Student: How does an antibody grip a surface where acidic side chains surround small alanines? The carboxylates need polar partners, while the alanines offer little to pack against.

Tutor: That is the problem at this largely helical site on a DNA-binding MarR family transcriptional regulator from Nocardiopsaceae. Every structure and outcome we discuss is a computed prediction, untested by experiment.

Student: Here is the target, possibly just one domain of the protein: MSNDEDEVARLLVRLINISNRLGRYAAHATGERTSPATWRALSVLQEKGPLRLGVLAENCRVRQPTMTAIVESLLSSGYVLRRPDPDDRRAQLHELTAAGEAALEDWRSRVGAALTPLFDDLTEDEHALLSDSVRLLDGRLRRGEA

And here is the starting antibody Fv, numbered sequentially along each chain: VH: EVQLVQSGAEVKKPGASVKVSCKASGYDFTDYNMYWVRQAPGQGLEWIGEISPKNGITNFNEKFKSRATLTVDTSTSTAYLELSSLRSEDTAVYYCARGAWMFYWGQGTLVTVSS VL: DIQMTQSPSSLSASVGDRVTITCKASQNVNTYLAWFQQKPGKAPKGLIRSDTILNSGVPSRFSGSGSGTDFTLTISSLQPEDFATYYCQQILGNLITFGQGTKVEIK

A model of the two together, with the target as the first chain:
């Protein structure tokens, strides 16, 4: 890679690491006991559901025994329901419920509230920089995932 | 600020269809599901269904499942409810609401079904 | 289906009164309960989510309490703008149901 491409690569790796640190900071600040993989499962179902267990596990990058345990917890909480796959009645699809969506909304609200004090003194330019950066990244990811 | 602006009132005959729009602004349209609720004159609130703007997947109150269609247009940040085979008992104000907690509501769309 | 039963169906009160409205679920809904206010000719307004959490911009005289099957909305000191119909809502599971409403009228 050229020197400029090498610098961009390092920047992107740092961005991933900082994003993970923000997530851990928020989890600590909120006393969050629910695993990140559980929130990721709800988010994947919101975006792509209904899904079979194996597909959900693959999207969440967890092994199937782990996803089985997560799903049983989500079923027990009322955040997910099972229904037969219309294309194969022996298979089960997992679907996000209204309570599951509410749990996601509440979790995202707690994360936002926990992180906001770190950013409560942003200038207009800094706010625009952050907003533009998020928009740029989202746009590049949508292009790659298409 | 979050706003949900709905299409204007409709008058329909029995057997017709109606399509109500709900244009969202002030937030990322794909971050929340859109919920639809109706209220017949002098009556309480009745949930119709919901749609995910990310993938278009819907969930319905079984009462409406055979007659209701929910869609979204992410390029215009607009959700749509279409209700077919209208009857006089479908006369109601139809609302859109954002998210499972329904904190934000549209202003409502009166649909009158009369012969 | 989880049925939501509100009581009373209506009440009369004066400005300054403490008002309580109850909502009973036919099944345990944990804390997945919301309260709404609706004035004539207007859309409902969300007051409280998750049983007790006040939505942004809602005055602190409103509070929610209870859990499971029995829930209460309290207005600690009724104001002229609080004369309205109030609805509870449960969102546990895939089905969303509302209470039948409680009309709060001026005495």
């Amino acid at each position: 890679m050229s020197n400029d491409e090498d610098e961009v690569a390092r920047l992107l790796v740092r961005l991933i690491n900082i994003s993970n640190r923000l997530g851990r900071y928020a989890a600590h600040a909120t006393g969050e006991r629910t695993s990140p993989a559980t929130w990721r499962a709800l988010s994947v179902l919101q975006e792509k559901g209904p899904l079979r267990l194996g597909v959900l596990a693959e999207n969440c990058r967890v092994r199937q025994p782990t996803m089985t345990a997560i799903v049983e917890s989500l079923l027990s909480s009322g955040y997910v329901l099972r229904r037969p796959d219309p294309d194969d009645r022996r298979a089960q699809l997992h679907e996000l419920t209204a309570a599951g969506e509410a749990a996601l909304e509440d979790w995202r609200s707690r994360v936002g509230a926990a992180l906001t004090p770190l950013f409560d003194d942003l200038t207009e330019d800094e706010h625009a920089l952050l907003s533009d950066s998020v928009r740029l990244l989202d746009g590049r990811l949508r292009r790659g995932e298409a | 600020e979050v706003q949900l602006v709905q299409s204007g009132a409709e008058v329909k005959k029995p057997g017709a269809s109606v399509k109500v729009s709900c244009k969202a602004s002030g937030y990322d349209f794909t971050d929340y599901n859109m919920y639809w609720v109706r209220q017949a004159p002098g009556q309480g609130l009745e949930w119709i269904g919901e749609i995910s703007p990310k993938n278009g997947i819907t969930n319905f109150n079984e009462k409406f499942k055979s007659r209701a269609t929910l869609t979204v247009d992410t390029s215009t940040s607009t959700a749509y409810l279409e209700l077919s085979s209208l009857r006089s008992e479908d006369t109601a104000v139809y609302y859109c609401a954002r998210g499972a907690w329904m904190f934000y509501w549209g202003q409502g769309t009166l649909v009158t079904v009369s012969s | 289906d989880i049925q939501m039963t509100q009581s009373p169906s209506s009440l009369s009160a004066s400005v300054g009164d403490r008002v309580t409205i109850t909502c009973k679920a036919s099944q345990n809904v944990n804390t997945y309960l919301a309260w709404f206010q609706q004035k004539p000719g207007k859309a409902p307004k969300g007051l409280i989510r998750s049983d007790t959490i006040l939505n942004s911009g809602v005055p602190s005289r409103f509070s929610g309490s209870g859990s499971g099957t029995d829930f209460t909305l309290t207005i600690s000191s009724l104001q002229p703008e609080d004369f309205a119909t109030y609805y509870c809502q449960q969102i546990l599971g895939n089905l969303i149901t509302f209470g039948q409403g409680t009309k709060v009228e001026i005495k």

The first candidate carries light-chain L95P, in CDR-L3. What happens?

Tutor: Predicted affinity rises. Neither leucine nor proline makes steady contact with the target here, so contacts don't explain the gain. Proline restricts the backbone and may steady the loop. This becomes the best design so far, and each candidate builds on, and is compared with, whichever design holds that place.

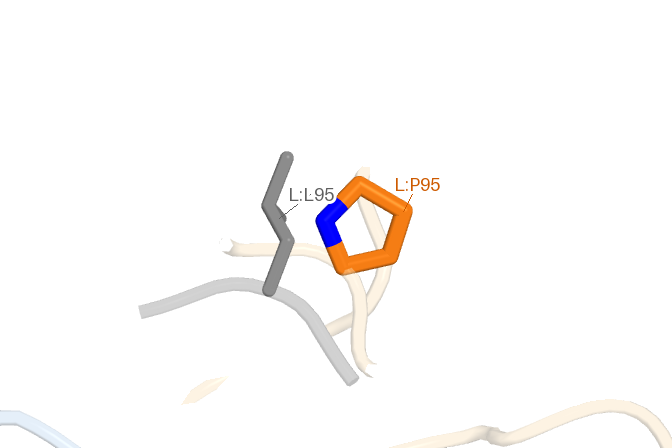
Light-chain L95P, with no target residue near enough to draw; close-ups show old side chains in gray, new ones in orange and target residues in blue. These views use one predicted model apiece and draw its polar contacts as dashes; the text counts only contacts that most of the models share.

Student: What about light-chain Y32L, in CDR-L1, with light-chain L92E, in CDR-L3?

Tutor: Predicted binding is reduced, so neither is kept. Light-chain Tyr32 hydrogen-bonds to target Tyr79 and packs against both it and Ala99, whereas leucine keeps only the Ala99 contact. Light-chain Leu92 grazes target Ser77, Gly78 and Ala99, while glutamate finds no steady partner. Either the lost ring or the added charge could be responsible.

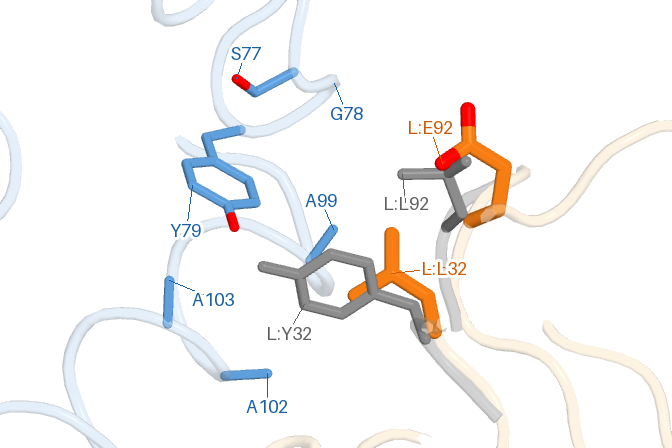
Light-chain Y32L and L92E beside target Ser77, Gly78, Tyr79 and Ala99.

Student: And heavy-chain K54R, in CDR-H2, together with light-chain Y32F?

Tutor: Predicted binding is improved, and both mutations carry forward. Heavy-chain Lys54 sits near the like charge of target Arg108. Arginine does too, but it also packs against target Gln46 and Glu47 and forms a salt bridge with Glu47, which suits its broad, positive tip. Light-chain Phe32 gives up the hydrogen bond to target Tyr79 yet still packs against Tyr79 and Ala99. The hydroxyl seems dispensable, though the credit can't be divided between the mutations.

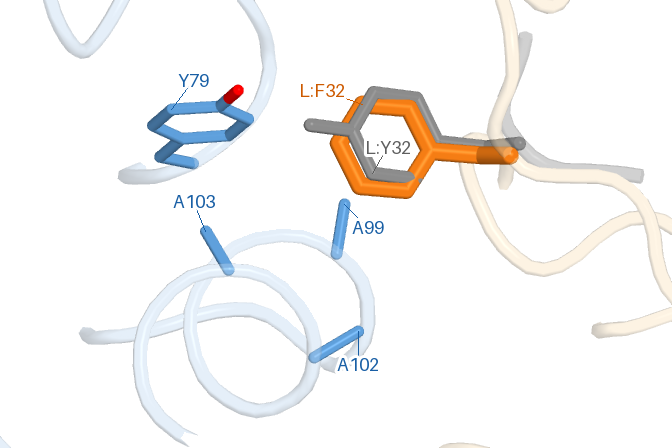
Light-chain Y32F with target Tyr79, Ala99, Ala102 and Ala103.

Student: What does heavy-chain A100H do in CDR-H3?

Tutor: Predicted affinity falls sharply, and the alanine stays. Heavy-chain Ala100 nestles against target Glu101 and Ala102, with its backbone hydrogen-bonded to Glu105. With histidine, the complex cannot be placed reliably, so there are no new contacts to read. My inference is that a ring doesn't fit so close to the helix.

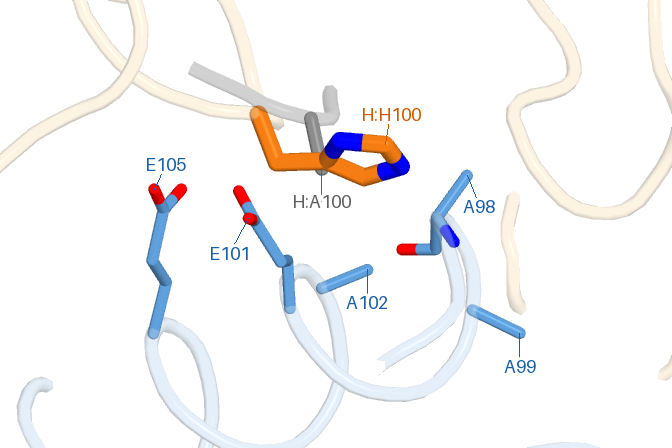
Heavy-chain A100H against target Glu101, Ala102 and Glu105.

Student: Suppose heavy-chain A100Y and W101M come with light-chain F32Y.

Tutor: Predicted binding is greatly reduced, and all are dropped. Again no trustworthy arrangement emerges. Tyrosine may crowd the place of heavy-chain Ala100. Next door, Trp101 packs against target Ala102 and Asp106 and donates a hydrogen bond to Asp106, which methionine's side chain cannot do. The light-chain mutation restores a residue tolerated earlier, so I suspect the heavy-chain pair.

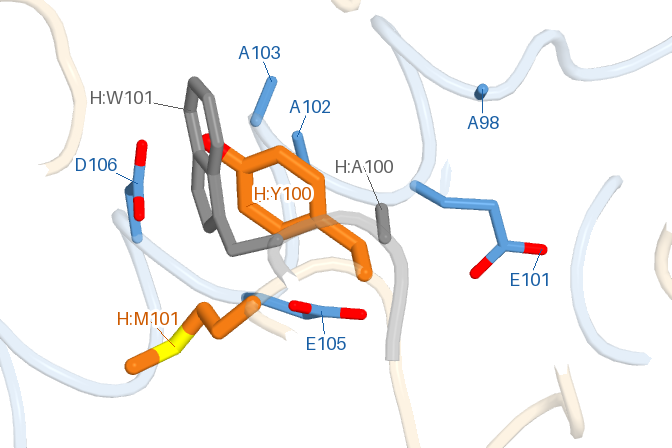
Heavy-chain A100Y and W101M, laid onto the earlier design's pose, near target Glu101, Ala102, Glu105 and Asp106.

Student: How does heavy-chain W101F fare alone?

Tutor: There is a large fall in predicted affinity, so tryptophan stays. Phenylalanine still packs against target Ala102, but loses both the packing and the hydrogen bond with Asp106. It is smaller and lacks the indole NH, so being aromatic is apparently not enough.

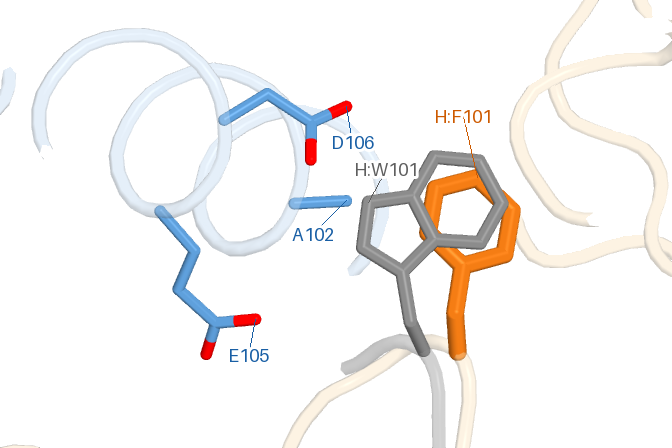
Heavy-chain W101F facing target Ala102, Glu105 and Asp106.

Student: What about heavy-chain Y32L, in CDR-H1?

Tutor: Predicted binding is essentially unchanged, and the mutation isn't adopted. Tyrosine packs against target Glu105, and leucine against both Glu101 and Glu105. Nearby hydrogen bonds reshuffle: heavy-chain Asp31 gains one through its backbone to target Gln46, for instance, while heavy-chain Ala100 loses its own to Glu105. Gains and losses may roughly cancel.

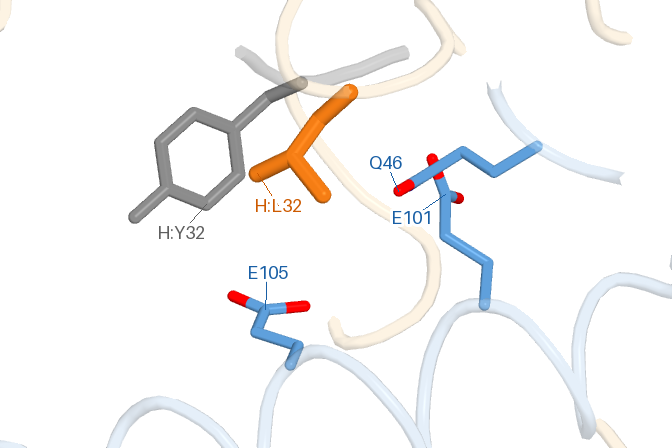
Heavy-chain Y32L among target Gln46, Glu101 and Glu105.

Student: And heavy-chain T30R, in CDR-H1, with light-chain S50L, in CDR-L2?

Tutor: Predicted affinity falls, and both are set aside. Heavy-chain Thr30 only brushes target Arg142, whereas arginine presses against it, bringing positive charges together. Light-chain position 50 just skims target Asp106 as either serine or leucine. Repulsion is a plausible cause, although leucine beside a carboxylate may contribute. Even an acidic site has positive spots.

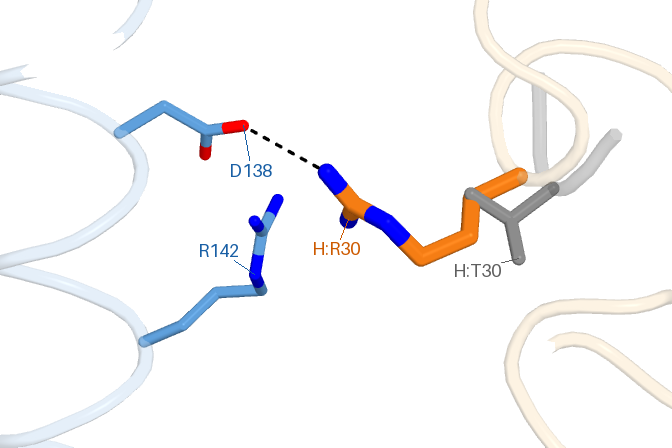
Heavy-chain T30R near target Asp138 and Arg142.

Student: What does light-chain L92E do by itself?

Tutor: Predicted binding is reduced by a wide margin, so leucine remains. Its faint contacts with target Ser77, Gly78 and Ala99 give way to a complex too uncertain to interpret. Those residues offer glutamate no countercharge, and the wider surface is acidic, which may explain the loss. It also means we can't simply blame light-chain Y32L for the earlier pair's result.

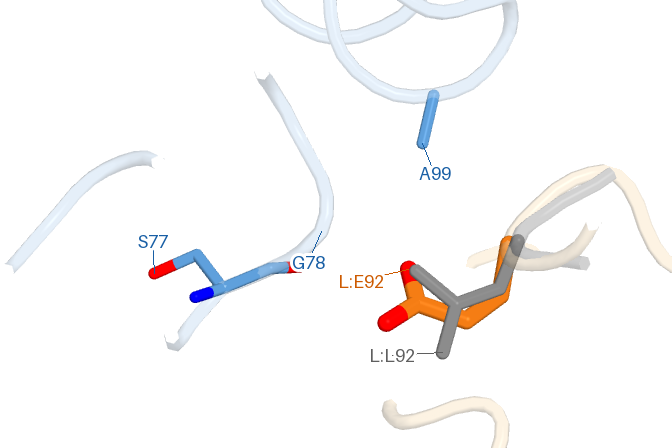
Light-chain L92E, laid onto the earlier design's pose, beside target Ser77, Gly78 and Ala99.

Student: How about heavy-chain Y32F with light-chain T31I, in CDR-L1?

Tutor: Predicted affinity holds about level, so the best design so far stands. Phenylalanine packs against target Glu105 as tyrosine does, and light-chain position 31 has no lasting contact either way. Elsewhere, light-chain Ser50 gains a hydrogen bond to target Asp106, and heavy-chain Asp28 no longer sits close to the like charge of target Asp138, without evident net benefit.

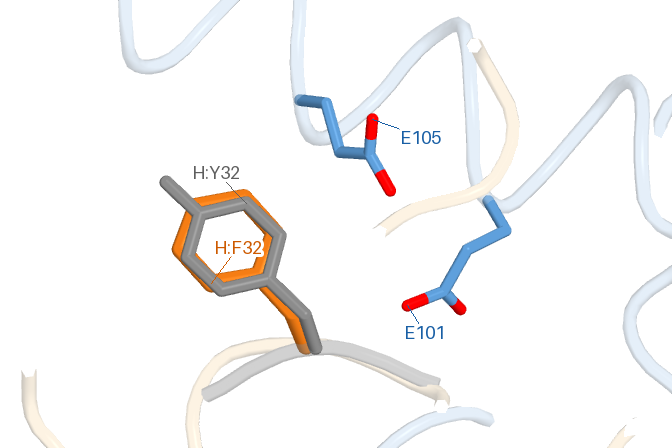
Heavy-chain Y32F with target Glu101 and Glu105.

Student: What comes of heavy-chain N33R, in CDR-H1, plus heavy-chain A100S?

Tutor: Predicted affinity drops steeply, and neither is retained. Heavy-chain Asn33 hydrogen-bonds to target Glu101. Arginine packs against that residue, forms a salt bridge with it and reaches the backbone of target Leu96. Serine keeps the alanine's contacts and adds hydrogen bonds to target Glu101 and the Ala98 backbone. Heavy-chain Asn55 also shifts its hydrogen bond from the target's Glu47 backbone to that of Gly49. These richer contacts don't explain the loss. Perhaps crowding, or stripping water from polar groups, costs more than the new bonds repay.

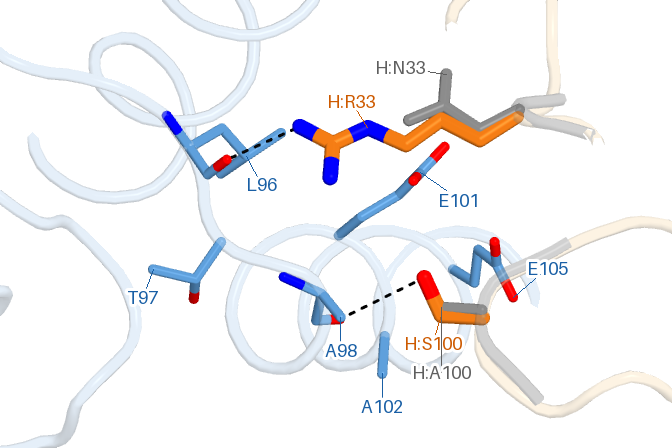
Heavy-chain A100S and N33R around target Leu96, Ala98, Glu101, Ala102 and Glu105.

Student: And heavy-chain Y32F and M34I, in CDR-H1, with heavy-chain S52N, in CDR-H2?

Tutor: Predicted binding is improved, making this the best design so far. Heavy-chain Phe32 keeps the packing against target Glu105, and position 34 makes no steady target contact as methionine or isoleucine. Heavy-chain Ser52 hardly reaches target Gln46, but the longer asparagine hydrogen-bonds to its backbone. That bond is a plausible source of the gain, though S52N isn't isolated and isoleucine could help by supporting its loop.

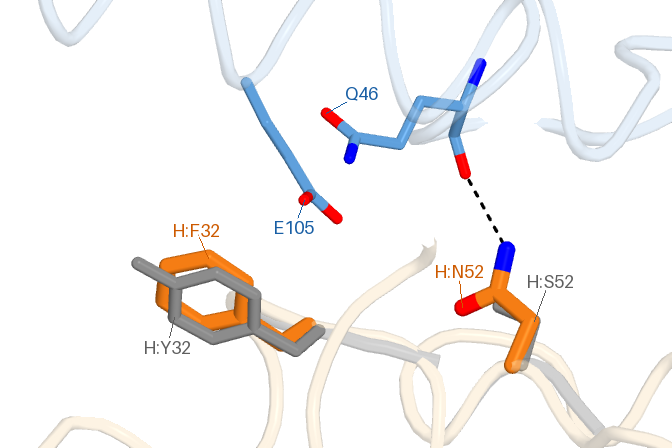
Heavy-chain Y32F and S52N with target Gln46 and Glu105.

Student: What does heavy-chain W101F do on this background?

Tutor: Predicted binding is again much reduced, and tryptophan is kept. Phenylalanine holds on to target Ala102 but not Asp106, and heavy-chain Ala100 loses its backbone hydrogen bond to target Glu105. Heavy-chain Asn33 and Tyr35 gain hydrogen bonds to target Glu101, which apparently cannot compensate.

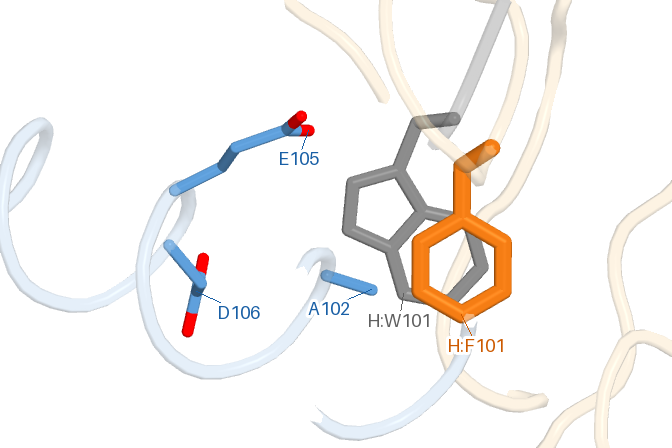
Heavy-chain W101F on the updated design, beside target Ala102, Glu105 and Asp106.

Student: What if heavy-chain W101F comes with heavy-chain G99H, also in CDR-H3, and light-chain S50N?

Tutor: Predicted affinity falls a long way, so none is carried forward. Heavy-chain Gly99 scarcely meets target Glu105, while histidine hydrogen-bonds to it and packs against it and Ala102. Heavy-chain Ala100 gains packing against target Ala98 but loses its bond to Glu105. Phenylalanine again misses target Asp106, and light-chain Asn50 loses serine's slight touch there. W101F alone gives a large predicted loss, so the other mutations may not be harmful, but they don't rescue it.

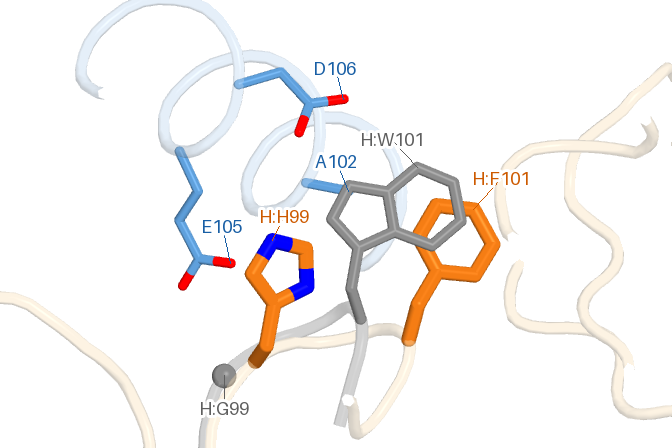
Heavy-chain W101F and G99H against target Ala102, Glu105 and Asp106.

Student: Which design is best overall?

Tutor: The one with heavy-chain Y32F, M34I, S52N and K54R and light-chain Y32F and L95P. Its predicted binding is greatly improved over the start, and its interface is modelled with confidence.

Its sequences are: VH: EVQLVQSGAEVKKPGASVKVSCKASGYDFTDFNIYWVRQAPGQGLEWIGEINPRNGITNFNEKFKSRATLTVDTSTSTAYLELSSLRSEDTAVYYCARGAWMFYWGQGTLVTVSS VL: DIQMTQSPSSLSASVGDRVTITCKASQNVNTFLAWFQQKPGKAPKGLIRSDTILNSGVPSRFSGSGSGTDFTLTISSLQPEDFATYYCQQILGNPITFGQGTKVEIK

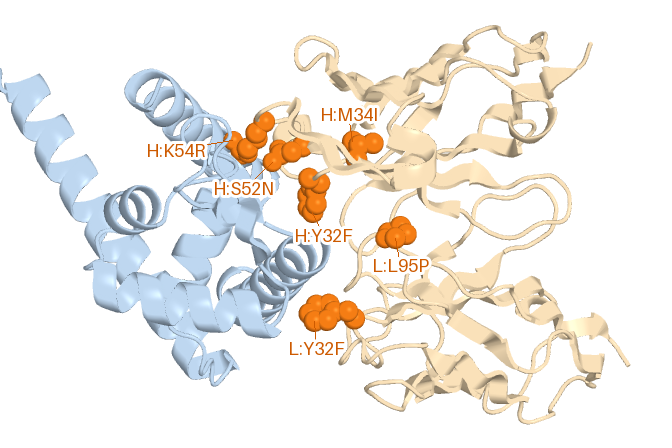
The whole final complex, with the target in pale blue, the binder in pale orange and side chains that differ from the start as orange spheres.

Student: So what does this target want from a binder?

Tutor: The predictions favor a close fit to the helix bearing target Glu101, Ala102, Glu105 and Asp106. That means a small alanine at heavy-chain 100 and tryptophan at heavy-chain 101, which both packs and hydrogen-bonds to Asp106. Light-chain framework Arg49 adds a salt bridge to the same aspartate, though it is never varied.

Around that core, they favor an aromatic ring at light-chain 32 against target Tyr79, asparagine at heavy-chain 52 for the target's Gln46 backbone, and arginine at heavy-chain 54 for target Glu47, although these preferences come from combined mutations. Proline suits light-chain 95, and heavy-chain 32 accepts tyrosine, phenylalanine or leucine.

They argue against bulk at heavy-chain 100, replacing heavy-chain Trp101, and glutamate at light-chain 92. More tentatively, they discourage arginine at heavy-chain 30 beside target Arg142, and pairing heavy-chain Arg33 with Ser100, where extra polar contacts come with much weaker predicted binding.